# Shaping a minibinder for a PiggyBac-derived protein

The target is a PiggyBac transposable element-derived protein domain-containing protein from Bacillales, possibly a single domain of it.

Target sequence: MNTIPQSIIQSKYLMGTLNLFLKHHKLRRYCSNQYIDVVNETINVSALKRISRPWSKSEKFMLALALHLYNESNKVNLSDMDCLDDVNKRLAFEAIHLRFQ

Starting minibinder, 85 residues: MSKEELKKKLAKKAEKKIEELFDMAEEMEKEGASDEDINKVYDKITGILQYFMSQRPESESALRIRKEFLEGFQKRAEEMEERLQ

Computed backbone of the complex, before any changes:
């Protein structure tokens, strides 16, 4: 095939999400391809939602943000950022910047 | 050296560097280092990753090199996740 696959075009959408998954304390536990397939640039949203059911509000927000930045499948309430400590708030803004830069 | 050989060499060097950085981050996690310090290591990993993911492959060989690099990255991330469980 001489055309570039659609998944490569979506690579910039994934960088904000990957930044969160690599740097957030909870999310970096889930960098395997059963949750994020970096090669195929897909995210197993249902598995992540299932494993996250007992997570804190802060952790659930960070996951929701990561999923939203990739394909808008999860909605986020920005007022929930009030539950983030300084480190996670900075990570959230960094991921948003990476996605939209 | 051809453009393709240079890209492959660079990708292999980056893959080795990412392996070293993941090992460093894992050790820091086990030793209880601060999130601030660990994130500095992850910044280096994401910078390398961003460079390769932002590239637009111009050929089938460039596409293959990018895919192989991402496979190596994914493998290292999975190994680190397993060891931190």
């Amino acid at each position: 095939m001489n055309t570039i696959p659609q998944s490569i075009i979506q690579s910039k959408y994934l960088m904000g999400t990957l930044n969160l998954f690599l740097k957030h304390h909870k999310l970096r536990r889930y960098c395997s391809n059963q949750y994020i397939d970096v090669v195929n640039e897909t995210i197993n949203v249902s598995a992540l939602k299932r494993i996250s059911r007992p997570w804190s509000k802060s952790e659930k927000f960070m996951l929701a943000l990561a999923l939203h930045l990739y394909n808008e499948s999860n909605k986020v309430n920005l007022s929930d950022m009030d539950c983030l400590d300084d480190v996670n708030k900075r990570l959230a803004f960094e991921a948003i910047h990476l996605r939209f830069q | 050296m051809s453009k393709e050989e240079l890209k492959k060499k660079l990708a292999k060097k980056a893959e080795k560097k990412i392996e070293e950085l993941f090992d460093m981050a894992e050790e820091m996690e086990k030793e209880g280092a601060s999130d601030e310090d660990i994130n500095k290591v992850y910044d280096k990993i994401t910078g390398i990753l961003q460079y390769f993911m932002s590239q637009r492959p111009e050929s089938e060989s460039a596409l293959r090199i990018r895919k192989e690099f991402l496979e190596g990255f994914q493998k290292r991330a999975e190994e680190m996740e397993e060891r931190l469980q």

The site on the target includes a largely hydrophobic helical face (I8, M15, L18, L22), a basic patch (K23, R28, R29) and a loop, Y30 through E41, with backbone groups available for hydrogen bonding. The binder's helices 1 and 2 meet the face and the patch, while helix 3 follows the loop.

All structures and binding outcomes here are computed predictions, not measurements. Each mutant is made from the best design so far, the incumbent, and its substitutions are carried forward only if it improves on that design.

## 1. T46S

Under T46S, predicted affinity for the target holds steady. The threonine, in helix 2, only grazes target M15, N19 and L22. Serine hydrogen bonds to N19, but binder L49, Q50 and M53 lose contact with target M15, so gain and loss may cancel.

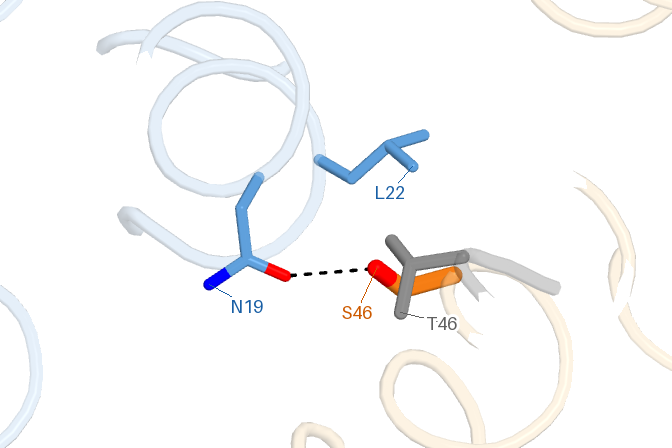
T46S beside target N19 and L22, with the old side chain gray, the new one orange and target residues blue. Throughout, dashed lines are the polar contacts of just the one model drawn; the text counts only contacts that most of the models share.

## 2. D35E

The likely effect of D35E is that binding gets stronger in the model. Either acid forms a salt bridge from helix 2 to target R28. With glutamate, binder E29 also pairs with target R29, and binder N39 hydrogen bonds to target R28 and the K23 backbone. The extra methylene may let these neighbors settle against the basic patch. This mutant becomes the incumbent.

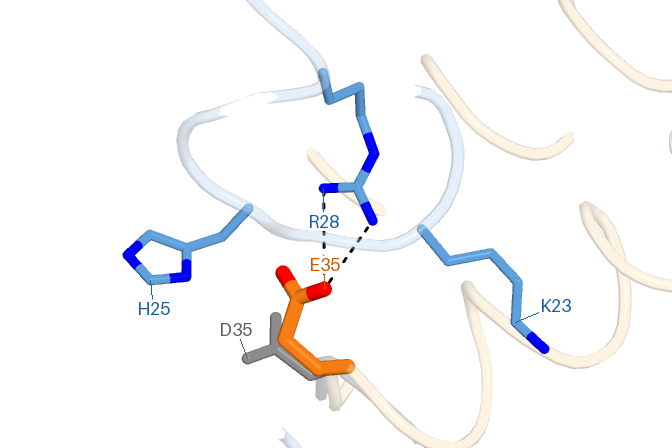
D35E with target K23, H25 and R28.

## 3. Y42M

What Y42M does, basically, is boost predicted binding. The helix 2 tyrosine lies against target L22, K23 and R28, and methionine keeps K23 and R28. In helix 3, binder E81 gains a hydrogen bond to the target C31 backbone, while binder E78 and M80 lose some packing. A flexible chain may fit beside long basic side chains better than a rigid ring does. Y42M is carried forward.

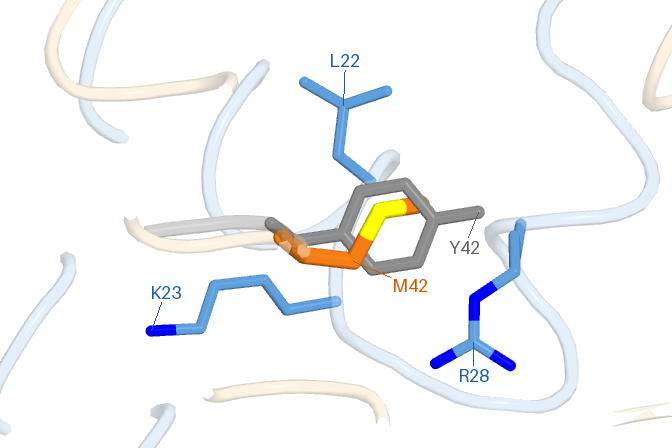
Y42M with target L22, K23 and R28.

## 4. M53L

There is reason to expect that M53L makes binding neither stronger nor weaker. Methionine stretches from helix 2 across target S11, L14, M15 and L18, whereas the shorter, branched leucine reaches only M15. The contacts do not explain why this loss is tolerated.

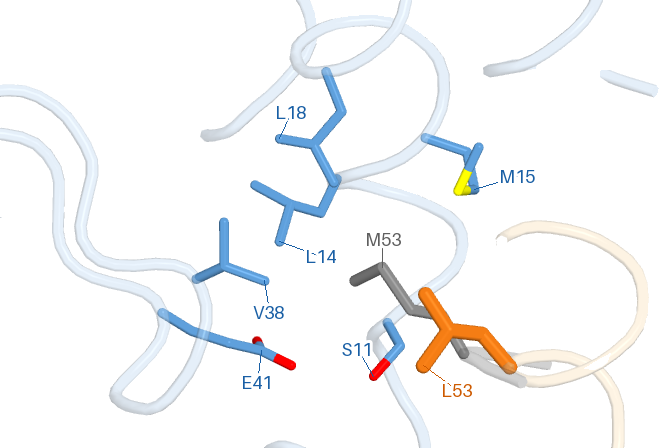
M53L with target S11, L14, M15 and L18.

## 5. Q55I

Under Q55I, computed affinity stays level. Both side chains sit in a binder loop and merely brush target I8, which probably leaves the added hydrophobic surface little to cover. Binder E78 regains packing against target N33, to no evident benefit.

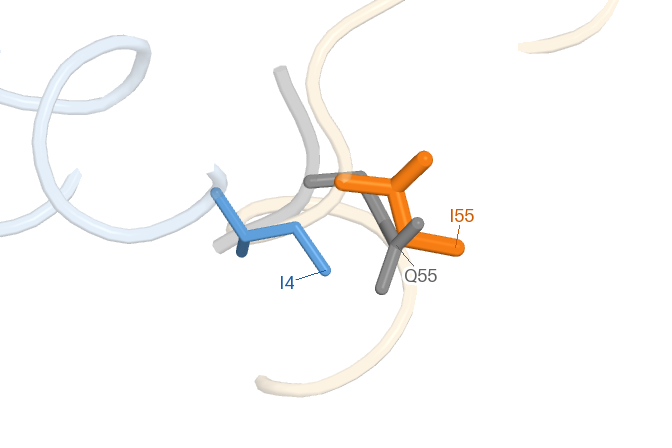
Q55I with target I4.

## 6. N39I/E78N

The predicted effect of N39I/E78N is that binding gets stronger. In helix 2, isoleucine gives up asparagine's hydrogen bonds to target R28 and the K23 backbone, but still rests against K23 and now reaches the hydrophobic target L91. In helix 3, N78 keeps glutamate's contacts with target S32 and the N33 backbone, adding a hydrogen bond to the N33 side chain.

Elsewhere, binder E36 meets target V87, and binder R66 loses its salt bridge to target E41. Nonpolar burial, better hydrogen bonding at the loop, or both could explain the gain, since neither substitution is tested alone. Both enter the incumbent.

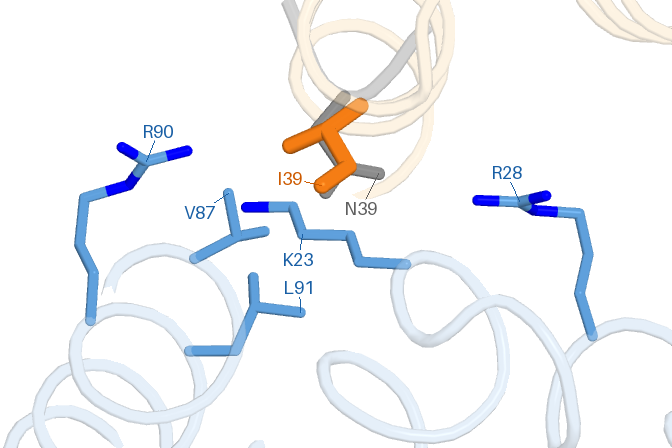
N39I with target K23, R28, V87, R90 and L91.

## 7. E36K/E71S

In essence, E36K/E71S leaves modelled binding as it was. Reversing the charge in helix 2 removes the salt bridge to target R90 but preserves contact with target V87. In helix 3, the small serine nearly loses the contact glutamate had with target V39. Neither interaction appears essential.

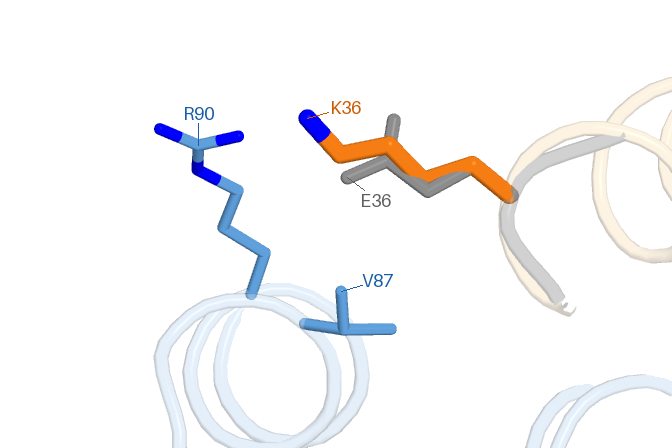
E36K with target V87 and R90.

## 8. E35L

E35L can be expected to make binding neither stronger nor weaker. Leucine stays against target H25 but cannot keep glutamate's hydrogen bond to it or the salt bridge to target R28. Binder R66 recovers its pairing with target E41, which may compensate. Since leucine serves here, glutamate's earlier advantage over aspartate may owe more to size and fit than to charge.

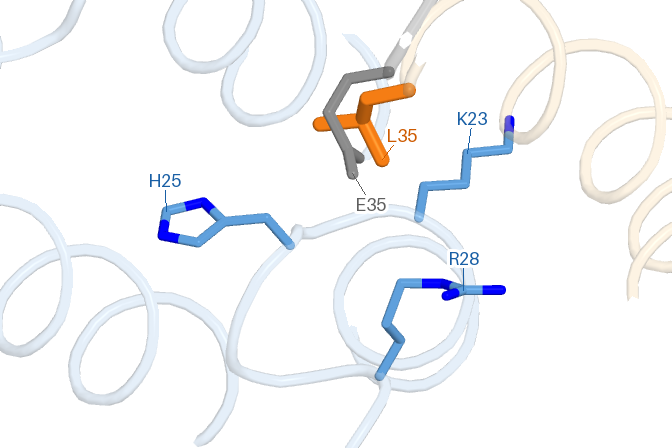
E35L with target K23, H25 and R28.

## 9. E36D/K67R

Under E36D/K67R, predicted affinity is about unchanged. Aspartate retains the salt bridge to target R90 but no longer reaches target V87. In helix 3, arginine lies against target V39 as lysine does. Both substitutions conserve charge and much of the original contact, which may be why they are tolerated.

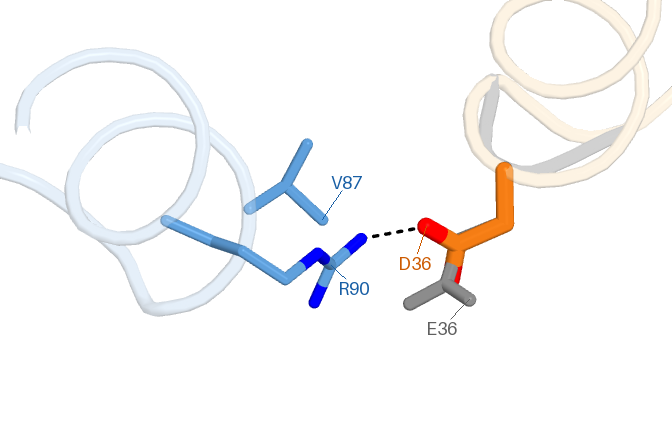
E36D with target V87 and R90.

## 10. E81A

The expected effect of E81A is that binding gets neither stronger nor weaker. This helix 3 glutamate hydrogen bonds to target C31, S32 and Q34, while alanine simply nestles against C31 and S32. Binder Q74 regains a hydrogen bond to the target C31 backbone. Perhaps the glutamate's bonds are worth little more than those it could make with water.

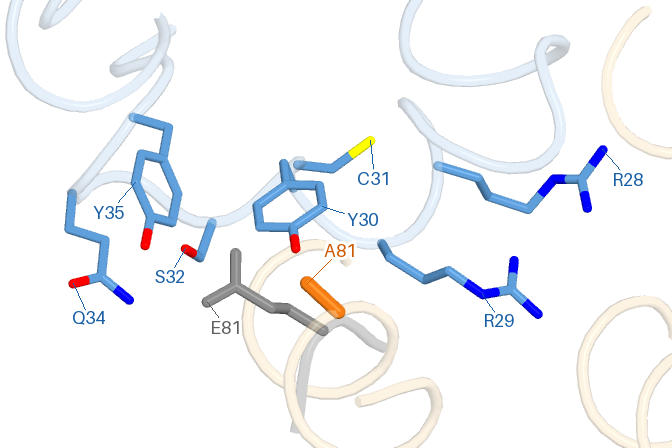
E81A with target C31, S32, Q34 and Y35.

## 11. E29R

What E29R does, basically, is leave computed binding as it was. The helix 1 glutamate forms salt bridges with target R28 and R29, whereas arginine, sharing their charge, finds no lasting partner. It may escape repulsion by turning toward solvent, and the return of the salt bridge from binder R66 to target E41 may offset the loss.

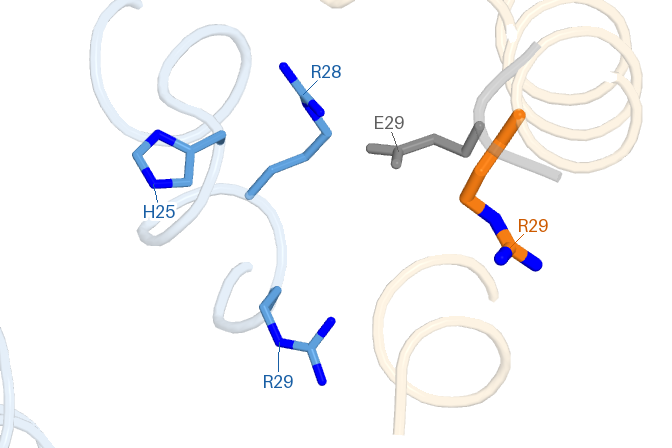
Binder E29R with target H25, R28 and R29.

## 12. I38F/L63R

There is reason to expect that I38F/L63R makes little difference to binding. In helix 2, phenylalanine leans on target R28, which isoleucine scarcely reaches, while binder M42 trades target R28 for K23. In helix 3, arginine loses leucine's contact with target P5. The pair seems to redistribute packing without improving it.

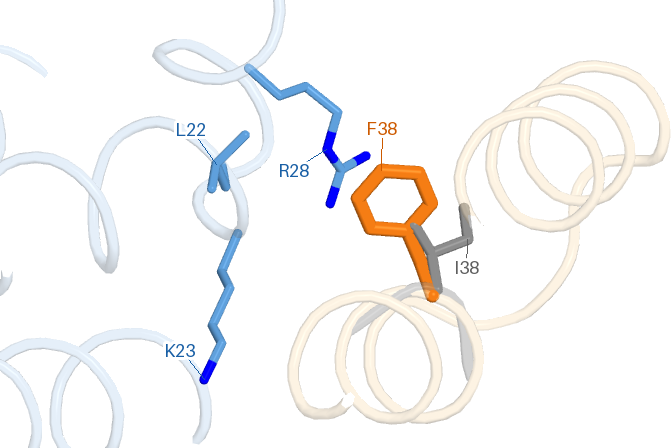
I38F with target L22, K23 and R28.

## 13. P57A

Under P57A, modelled affinity holds steady. The proline ring, in a binder loop, touches target I8, and alanine makes no persistent contact. Binder R66 again pairs with target E41, so the lost packing may be either minor or compensated.

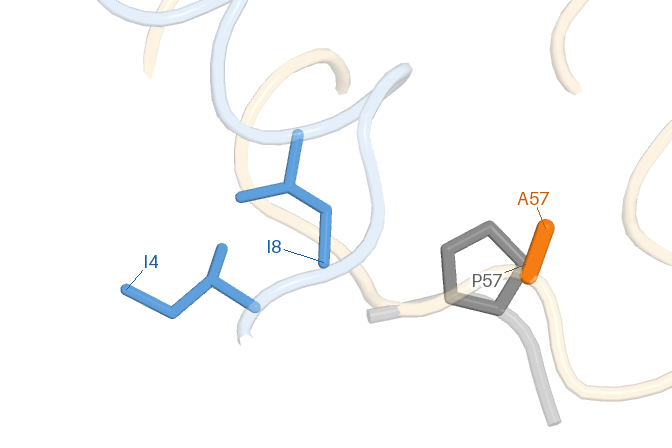
P57A with target I4 and I8.

## 14. K30R

The predicted effect of K30R is that binding stays about the same. Neither side chain engages the target steadily from this helix 1 position, and the charge is conserved. A new contact between binder E81 and target Y30 brings no apparent advantage.

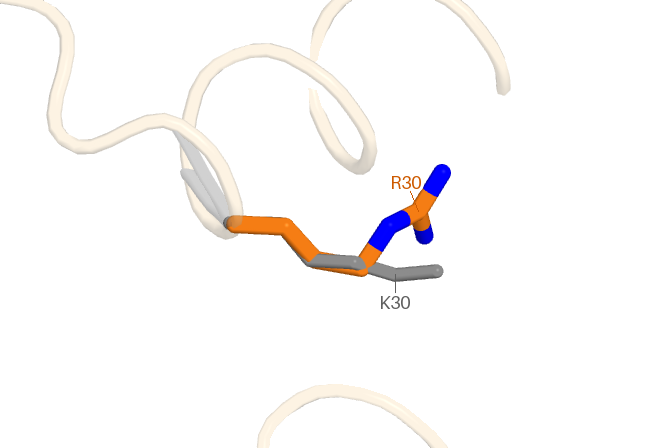
K30R, with no target residue near enough to be drawn.

## 15. K67W

What K67W does is sharply reduce predicted binding. Lysine lies along target V39, but tryptophan meets target I8 instead, and the binder shifts on the target. At the basic patch, binder E29 loses its salt bridge to target R29, and binder E35 loses its polar bonds to target H25 and R28. Since arginine is tolerated here in E36D/K67R, the position probably suits a flexible, positively charged chain better than a bulky ring. The incumbent stands.

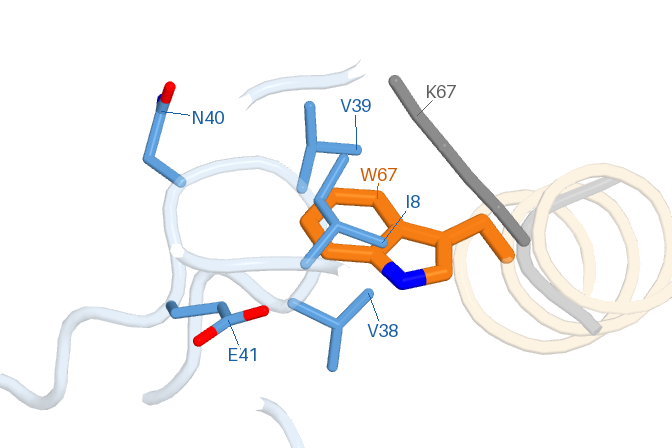
K67W with target I8, V38, V39, N40 and E41, the old binder laid onto the new pose.

## 16. E71F

E71F is expected to make binding neither stronger nor weaker. Phenylalanine rests on target V39 just as glutamate does, while binder T46 and R56 lose contact with target N19 and I4, respectively. With serine also tolerated in E36K/E71S, this position seems undemanding.

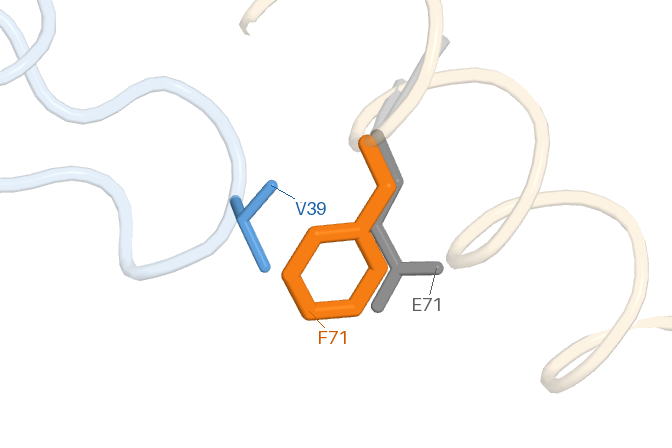
E71F with target V39.

## 17. F73V

Under F73V, predicted affinity remains about level. The helix 3 phenylalanine spans the hydrophobic target residues L22 and V38, and the smaller valine keeps hold of neither. Some other packing is lost too, but binder T46, Q50 and R66 gain interactions with target N19, L98 and E41, respectively, which may make up the difference.

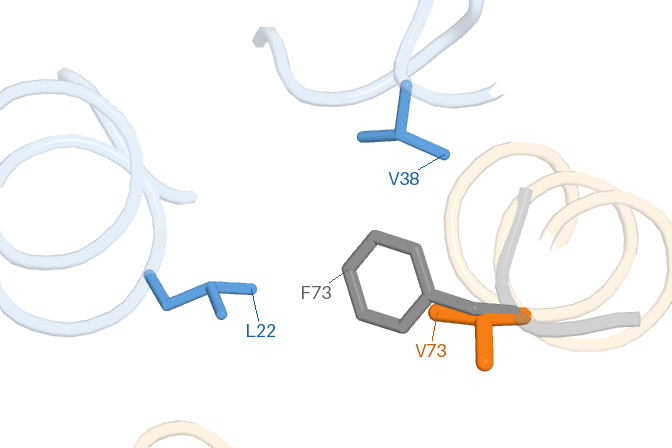
F73V with target L22 and V38.

## The resulting design

The best design is mutant 6, which carries D35E/N39I/Y42M/E78N. It is predicted to bind far better than the starting design, and its interface is modelled with confidence.

Final sequence: MSKEELKKKLAKKAEKKIEELFDMAEEMEKEGASEEDIIKVMDKITGILQYFMSQRPESESALRIRKEFLEGFQKRANEMEERLQ

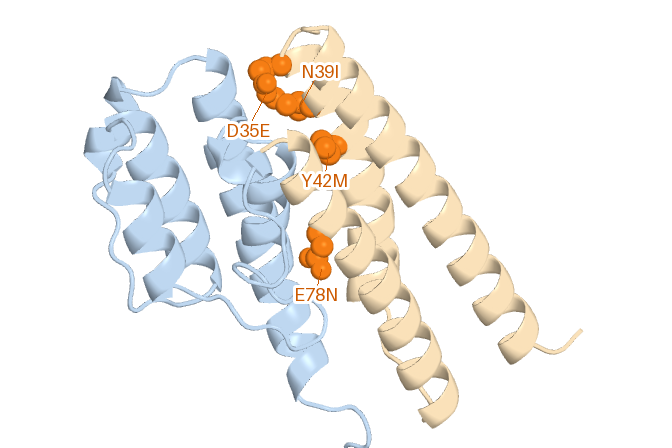
The whole final complex, with the target pale blue, the binder pale orange and the side chains that differ from the start as orange spheres.

## What this target wants from a binder

The predictions favor a close fit between helix 2 and the surroundings of target K23 and R28. On the binder, that means glutamate over aspartate at 35, with leucine an acceptable substitute, and flexible methionine over tyrosine at 42. They also favor, as a pair, hydrophobic isoleucine at 39, facing target K23 and L91, and a hydrogen-bonding asparagine at 78, facing target N33.

Around these positions, binder F22, L49, M53, L70 and F73 supply nonpolar contacts, D43 pairs with target K23, and binder Q74 hydrogen bonds to the target loop's backbone. Of these, only M53 and F73 are varied, and both accept another hydrophobic residue. The acids at binder 29, 36, 71 and 81 each appear replaceable, although removing them all together is untested.

The predictions argue against tryptophan at binder 67, where the modelled complex shifts. They favor keeping a long, flexible basic side chain there, lysine or arginine, against target V39.